Engineer: The target is ribosome-binding factor A from Cyanophyceae: MKTHRPARVGELIRREVSDMLLREQLRSLRGSSMVSVTDVEVTGDLRQAKIFVSIFGTPESQATAMSGLEEATSFVRQEIGRRIRLRYTPEISFVQDRSLERGAMINELINSVRPTEIAKAIPEEEEEE

The starting minibinder is: PPLSERERRVILAVIETAEQMFEYMEEEGKVEEAREARREFYEHLARGDLEGAAEILIEQFNRAMAQ

Computed backbone of the complex, before any changes:
Amino acid sequence: MKTHRPARVGELIRREVSDMLLREQLRSLRGSSMVSVTDVEVTGDLRQAKIFVSIFGTPESQATAMSGLEEATSFVRQEIGRRIRLRYTPEISFVQDRSLERGAMINELINSVRPTEIAKAIPEEEEEE
Amino acid sequence: PPLSERERRVILAVIETAEQMFEYMEEEGKVEEAREARREFYEHLARGDLEGAAEILIEQFNRAMAQ
């Protein structure tokens, strides 16, 4: 009997939701915007999960993408429950991550990221947990 | 002030999204398109142009979804 820690559950959700976005199950978000899952925060009782997303595109396309995510909440929760073996599936909510709206700092981070750090951000061909 | 952990996560998440997209394109047989998009994406990143890098992905994302 293995009890999942909130951080592990958050990472599993992040990977599955990122895959869903790519693999067309959230197609209502396609068009003039790009959505990346930046973090997932799960409560200690594992009953709630906040899914942080960064959205690129015009302000209008960002609003459309957020509305689509909010409308897809029940579907995404259902898919999480199907893909991840949890005692019960947490309630989810989407929160827009706007932390990079100040462009001056982006140059410093990008310049500080070495090719090796970029390679580590790329999903390796990892086995299932 | 130095970039926050969350700001760093966003940039790394964008890179992760990009590579998943390029791998998807390669799985679909669009190897030349993936190679060109990858080159352009990292050229934008090297210039600190995250918005331009994201536009590369949006363009490819729309093409993949339209077919």

Analyst: Every structure and every verdict on binding here is a computed prediction, not a measurement.

Engineer: What does P1Q/E7K do? The binder's Pro1 grazes target Met105, while Glu7, in its first helix, rests against target Ser99 and Leu100.

Analyst: The pair is expected to help, and becomes the reference. Gln1 has no lasting contact, but Lys7 keeps both neighbours and adds target Leu109. Lysine's longer hydrocarbon stem may suit these leucines, though the substitutions can't be credited separately.

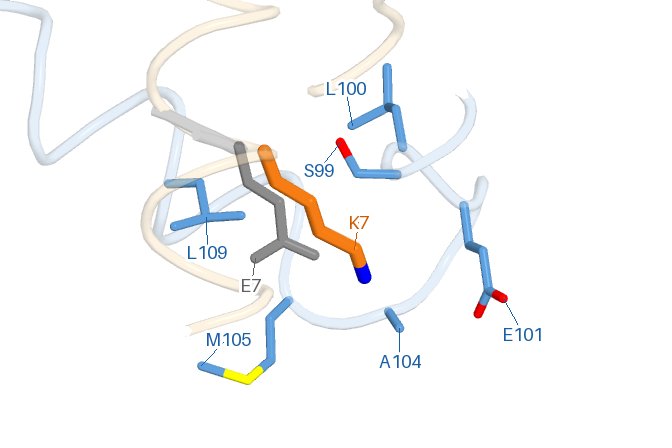
E7K beside target Ser99, Leu100 and Leu109, with the old side chain gray, the new one orange and target residues blue. In every panel, a dashed line is a polar contact in that particular model; a bond that most other predictions lack is treated as absent in the text.

Engineer: And R38Y/A54F? Arg38, in the binder's second helix, touches target Ala121, and Ala54, in its third, touches target Phe56.

Analyst: Predicted binding is about unchanged, so the reference stays. Tyr38 leaves the target, while Phe54 meets both target Met34 and Phe56. The pose shifts and binder Val14 loses Met34, so gains and losses may cancel.

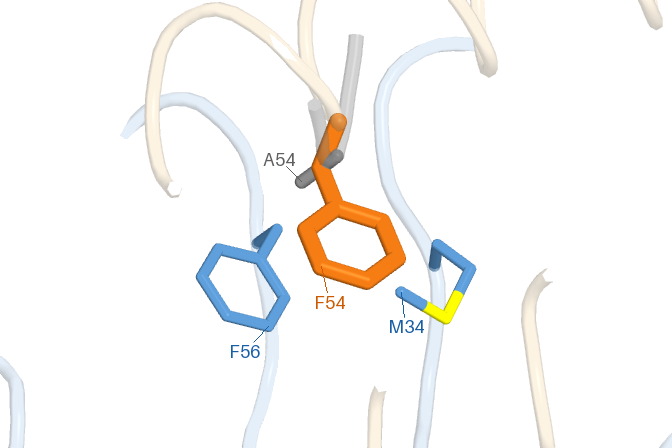
A54F with target Met34 and Phe56.

Engineer: What about K7H/R35A? Lys7 lies against target Ser99, Leu100 and Leu109; Arg35, in the second helix, has no regular partner.

Analyst: No real difference is expected, and neither is kept. His7 retains those neighbours, adds target Ala104 and hydrogen-bonds to the Ser99 backbone, while Ala35 stays clear. Binder Leu50 loses target Leu100, which may offset the additions.

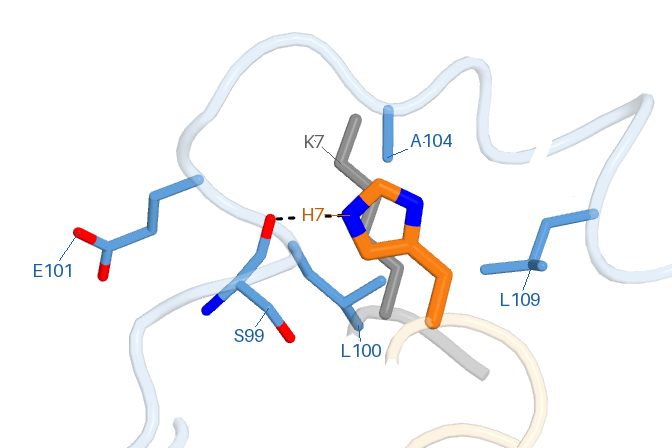
K7H near target Ser99, Leu100, Ala104 and Leu109.

Engineer: Take V10H/I58Q. In the first helix, Val10 sits against target Thr38, Ser54 and Leu100. In the third, Ile58 covers target Ser32, Ser33 and Met34.

Analyst: This variant is expected to hurt and is dropped. His10 hydrogen-bonds to target Ser54 and Ser99. Gln58 bonds to the Met34 backbone, but only its packing with Ser33 survives. Polar groups must shed water to enter an interface, so the new bonds may not repay the loss of two hydrophobic side chains.

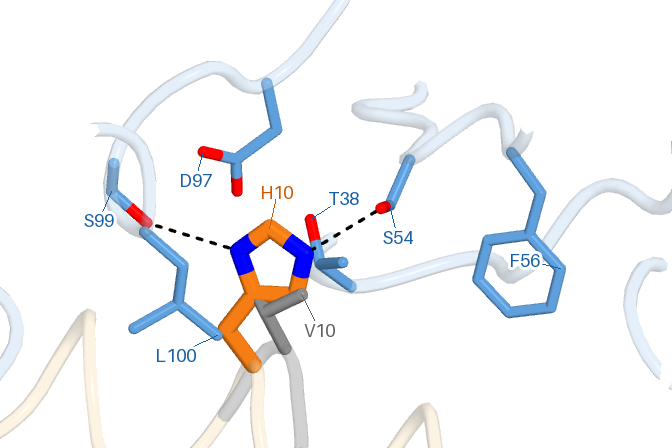
V10H among target Thr38, Ser54, Asp97, Ser99 and Leu100.

Engineer: How does L50V fare alone? Leu50, early in the third helix, touches target Phe56 and Leu100.

Analyst: It is expected to help, so it joins the reference. Val50 keeps both partners, and binder Glu51 now reaches Phe56 too. A shorter hydrophobic side chain probably lets this end of the helix settle more comfortably against the target.

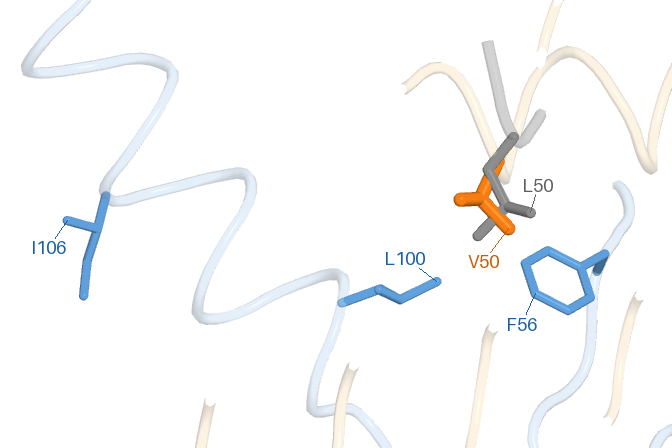
L50V with target Phe56, Leu100 and Ile106.

Engineer: And Q20I/M65I? Gln20, in the first helix, leans on target Leu22, and Met65, late in the third, brushes target Leu29.

Analyst: Together they are expected to hurt badly and are discarded. Ile20 meets target Ser18, Asp19 and Leu22, while Ile65 only skims Gln25 and Leu29 through Ser32. The pose moves, pulling binder Lys7 off target Ser99 and Leu100. Perhaps a stiff, branched side chain at either site disturbs the fit.

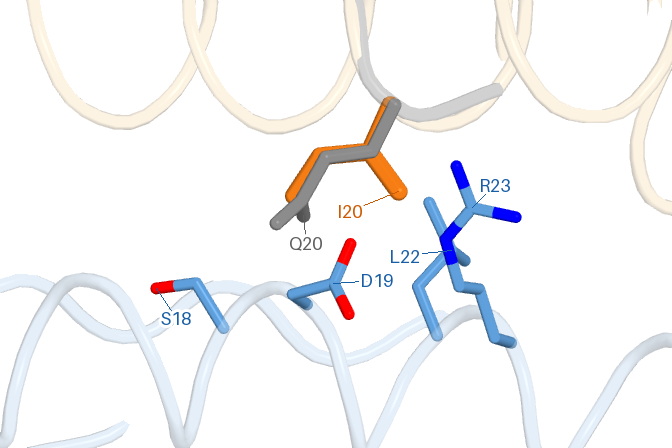
Q20I near target Ser18, Asp19 and Leu22, with the old binder overlaid on the new pose.

Engineer: What of A46G/Q60R? Neither Ala46, in the second helix, nor Gln60, in the third, steadily touches the target.

Analyst: These are expected to help, and both carry forward. The new residues also stay off the target. Elsewhere, binder Arg9 gains target Thr38 and binder Leu12 gains target Glu117, but the contacts don't clearly explain the improvement.

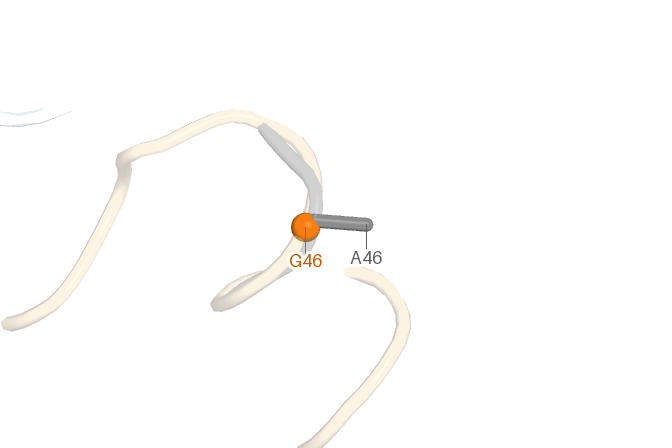
A46G, with the old binder overlaid on the new pose and no target residue close enough to draw.

Engineer: Consider Q20G/L57V. Gln20 now only grazes target Ser18 and Leu22, and Leu57, in the third helix, contacts target Met34.

Analyst: Trimming both is expected to help, giving a new reference. Gly20 just skims Leu22, and Val57 keeps Met34. Binder Val14 and Ala54 now meet Met34 too, and the backbone of binder Ala13 hydrogen-bonds to target Ser36. Less bulk may let the helices sit closer to this strand, though either substitution could be responsible.

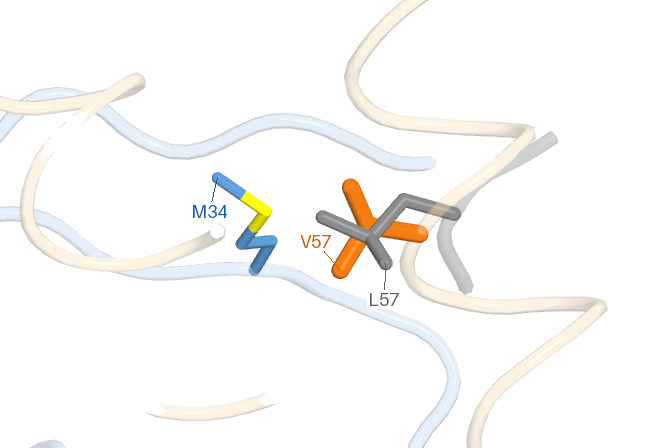
L57V beside target Met34, with the old binder overlaid on the new pose.

Engineer: What happens with Y24F/I58E? Tyr24, in the first helix, lies against target Leu26, and Ile58 still covers target Ser32 through Met34.

Analyst: The pair is expected to hurt severely and is not adopted. Phe24 keeps Leu26, but Glu58 makes only glancing contact with target Gly31 through Met34. Binder Ala13 loses its bond to target Ser36, and binder Ala54 loses Met34. A charge replacing hydrophobic packing is the likelier cause.

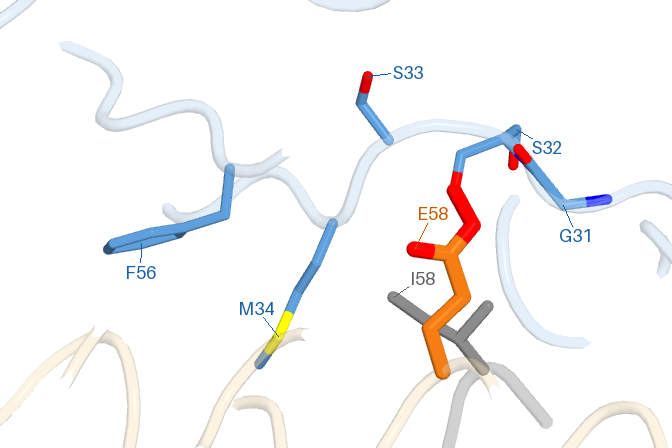
I58E near target Gly31, Ser32, Ser33 and Met34.

Engineer: And R9A/F61Y? Arg9, in the first helix, forms a salt bridge with target Asp39, while Phe61, in the third, touches target Leu26.

Analyst: The expected effect is neutral, leaving the reference in place. Ala9 gives up the bridge and merely brushes target Thr38. Tyr61 stays on Leu26 and hydrogen-bonds to its backbone. Either the bridge matters little or the new bond compensates.

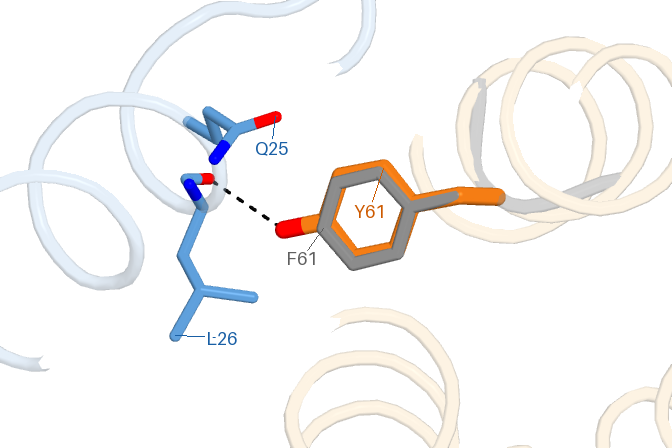
F61Y with target Gln25 and Leu26, the old binder overlaid on the new pose.

Engineer: What does R6L do? Arg6, in the first helix, is in loose contact with target Glu41, Phe52, Asp97 and Ser99.

Analyst: It is expected to hurt greatly, so Arg6 stays. The pose shifts, and Leu6 only grazes Ser99. With the acidic Glu41 and Asp97 nearby, a positive charge may help position the binder even without a firm salt bridge.

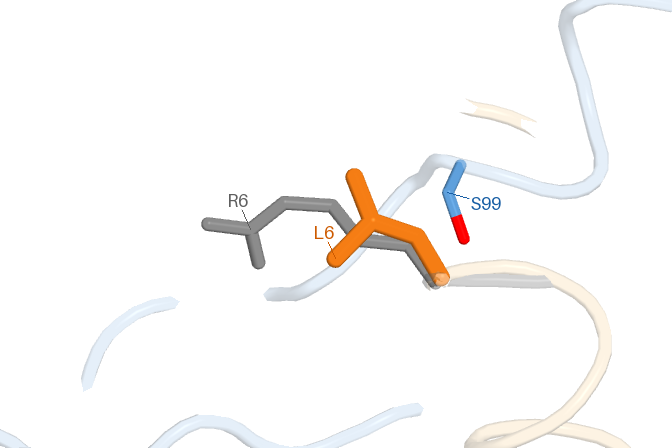
R6L near target Ser99, with the old binder overlaid on the new pose.

Engineer: How about V50W/F61E? Val50 contacts target Phe56 and Leu100, and Phe61 rests on target Leu26.

Analyst: This combination is expected to hurt a great deal and is set aside. Trp50 keeps its partners and adds target Ile106. Glu61 trades Leu26 for salt bridges with target Arg27 and Arg30, and binder Val14 loses target Met34. Bulk at 50, where shrinking was favorable, or the missing ring at 61 could outweigh the new contacts.

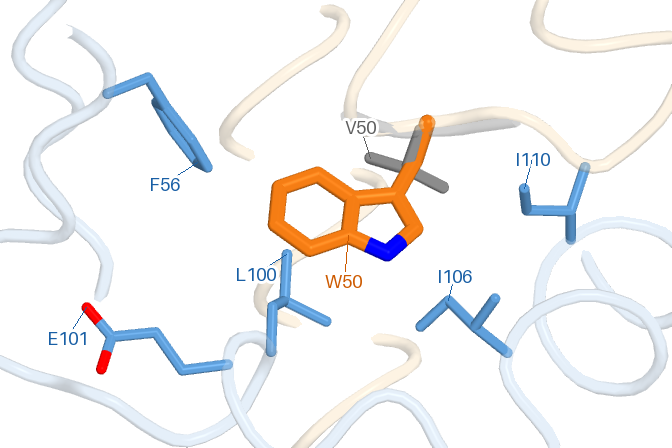
V50W among target Phe56, Leu100 and Ile106, with the old binder overlaid on the new pose.

Engineer: Take A54Q/I58K. Ala54 touches target Met34 and Phe56, and Ile58 lies along target Ser32 through Met34.

Analyst: These too are expected to hurt heavily, and neither is retained. Gln54 keeps both neighbours, but Lys58 leaves its stretch for Phe56. Binder Val14 loses Met34 and Phe56, and Ala13's bond to target Ser36 disappears. Polar replacements at 58 have been unfavorable whether neutral, negative or positive, suggesting a need for hydrophobic packing, although each came with another substitution.

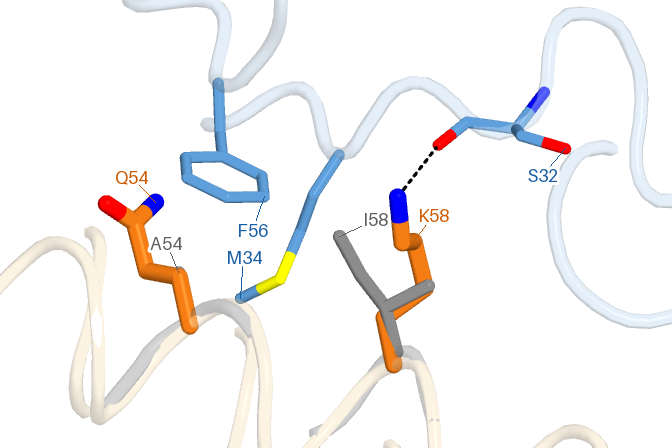
I58K and A54Q near target Ser32, Met34 and Phe56, with the old binder overlaid on the new pose.

Engineer: And E16L? Glu16, in the first helix, makes a salt bridge with target Arg14.

Analyst: That is expected to hurt, so the glutamate remains. Leu16 only brushes target Ala121, and binder Ala13 again loses its bond to target Ser36. Since this substitution comes alone, it suggests the charge pair helps hold the helix in place.

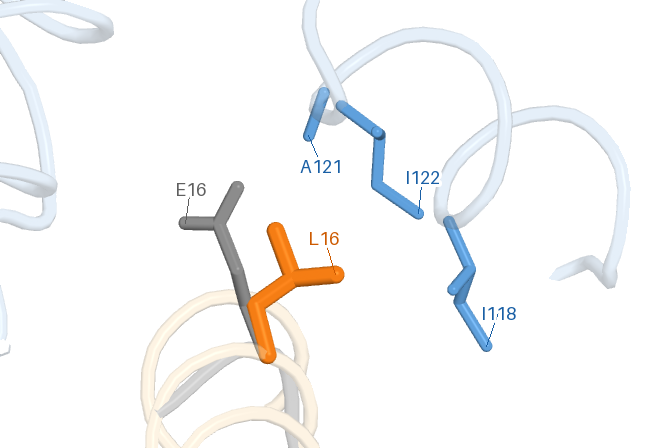
E16L near target Ile118, Ala121 and Ile122, with the old binder overlaid on the new pose.

Engineer: What about L3A/D49L? Leu3, early in the first helix, contacts target Ser99 and Arg102. Asp49, in the loop before the third, has no steady target partner.

Analyst: The variant is expected to hurt and goes no further. Neither new residue holds a contact. Alanine is probably too short to replace Leu3's packing, though an exposed leucine at 49 could also be costly.

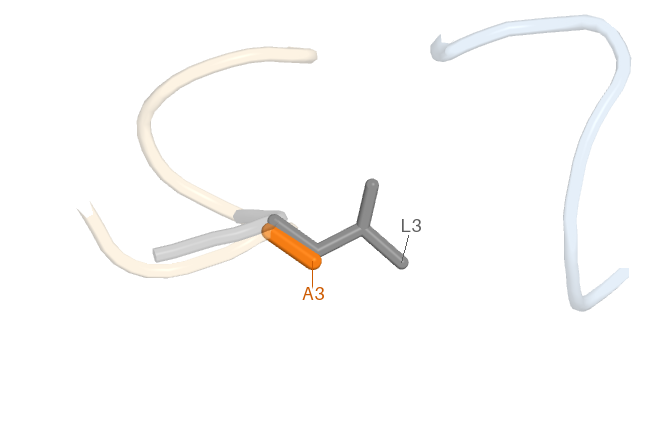
L3A, with the old binder overlaid on the new pose and no target residue within drawing range.

Engineer: How does S4T/E59R fare? Ser4, in the first helix, and Glu59, in the third, both lack lasting target contacts.

Analyst: Predicted binding holds roughly level, so the reference stands. Thr4 picks up target Leu109, while Arg59 stays out of contact. The added touch seems too peripheral to matter.

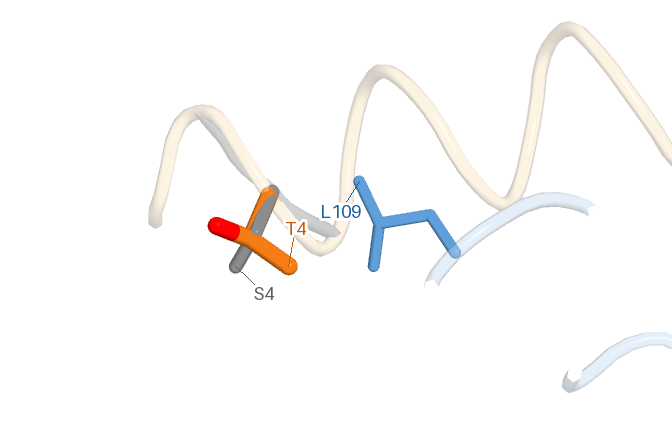
S4T beside target Leu109, with the old binder overlaid on the new pose.

Engineer: And R6K? Arg6 still sits loosely among target Glu41, Phe52, Asp97 and Ser99.

Analyst: Little change is expected, and arginine is retained. Lys6 comes near the like-charged target Arg102, which binder Leu3 no longer touches. That lysine is tolerated where leucine is not supports a preference for a long, positively charged side chain.

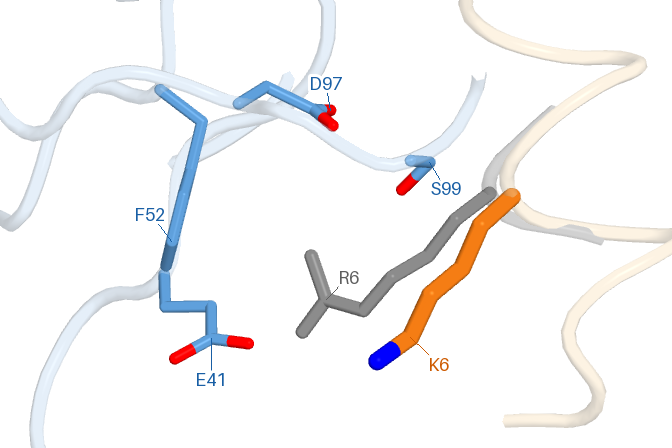
R6K with target Glu41, Phe52, Asp97 and Ser99.

Engineer: Which design comes out best overall?

Analyst: The one carrying P1Q/E7K/Q20G/A46G/L50V/L57V/Q60R. It is predicted to bind far better than the start, with a confidently modelled interface.

Its sequence is: QPLSERKRRVILAVIETAEGMFEYMEEEGKVEEAREARREFYEHLGRGDVEGAAEIVIERFNRAMAQ

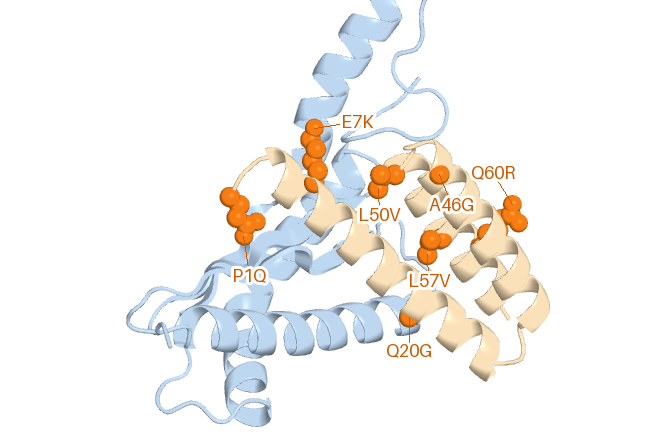
The final complex, with the target pale blue, the binder pale orange and side chains differing from the start as orange spheres.

Engineer: What does this target want from a binder?

Analyst: The predictions favor compact hydrophobic side chains from the first and third helices over target Met34, Phe56 and Leu100: binder Val10, Val14, Val50, Ala54, Val57 and Ile58. The clearest evidence is valine over leucine at 50, while 54 seems to tolerate phenylalanine. At the edges, they favor aromatic rings at binder positions 24 and 61 against target Leu26, and Leu3 and Lys7 along target Ser99.

Among polar features, they favor binder Glu16 facing target Arg14, and arginine or lysine at binder position 6. The best design also hydrogen-bonds to target Ser36 through binder Thr17 and the Ala13 backbone.

They argue against leucine at binder positions 6 and 16. Less certainly, because the substitutions were paired, they discourage polar residues at 10 and 58, bulk at 20 and 50, and an acid at 61. Extra hydrogen bonds and salt bridges are not expected to be worth sacrificing the hydrophobic fit.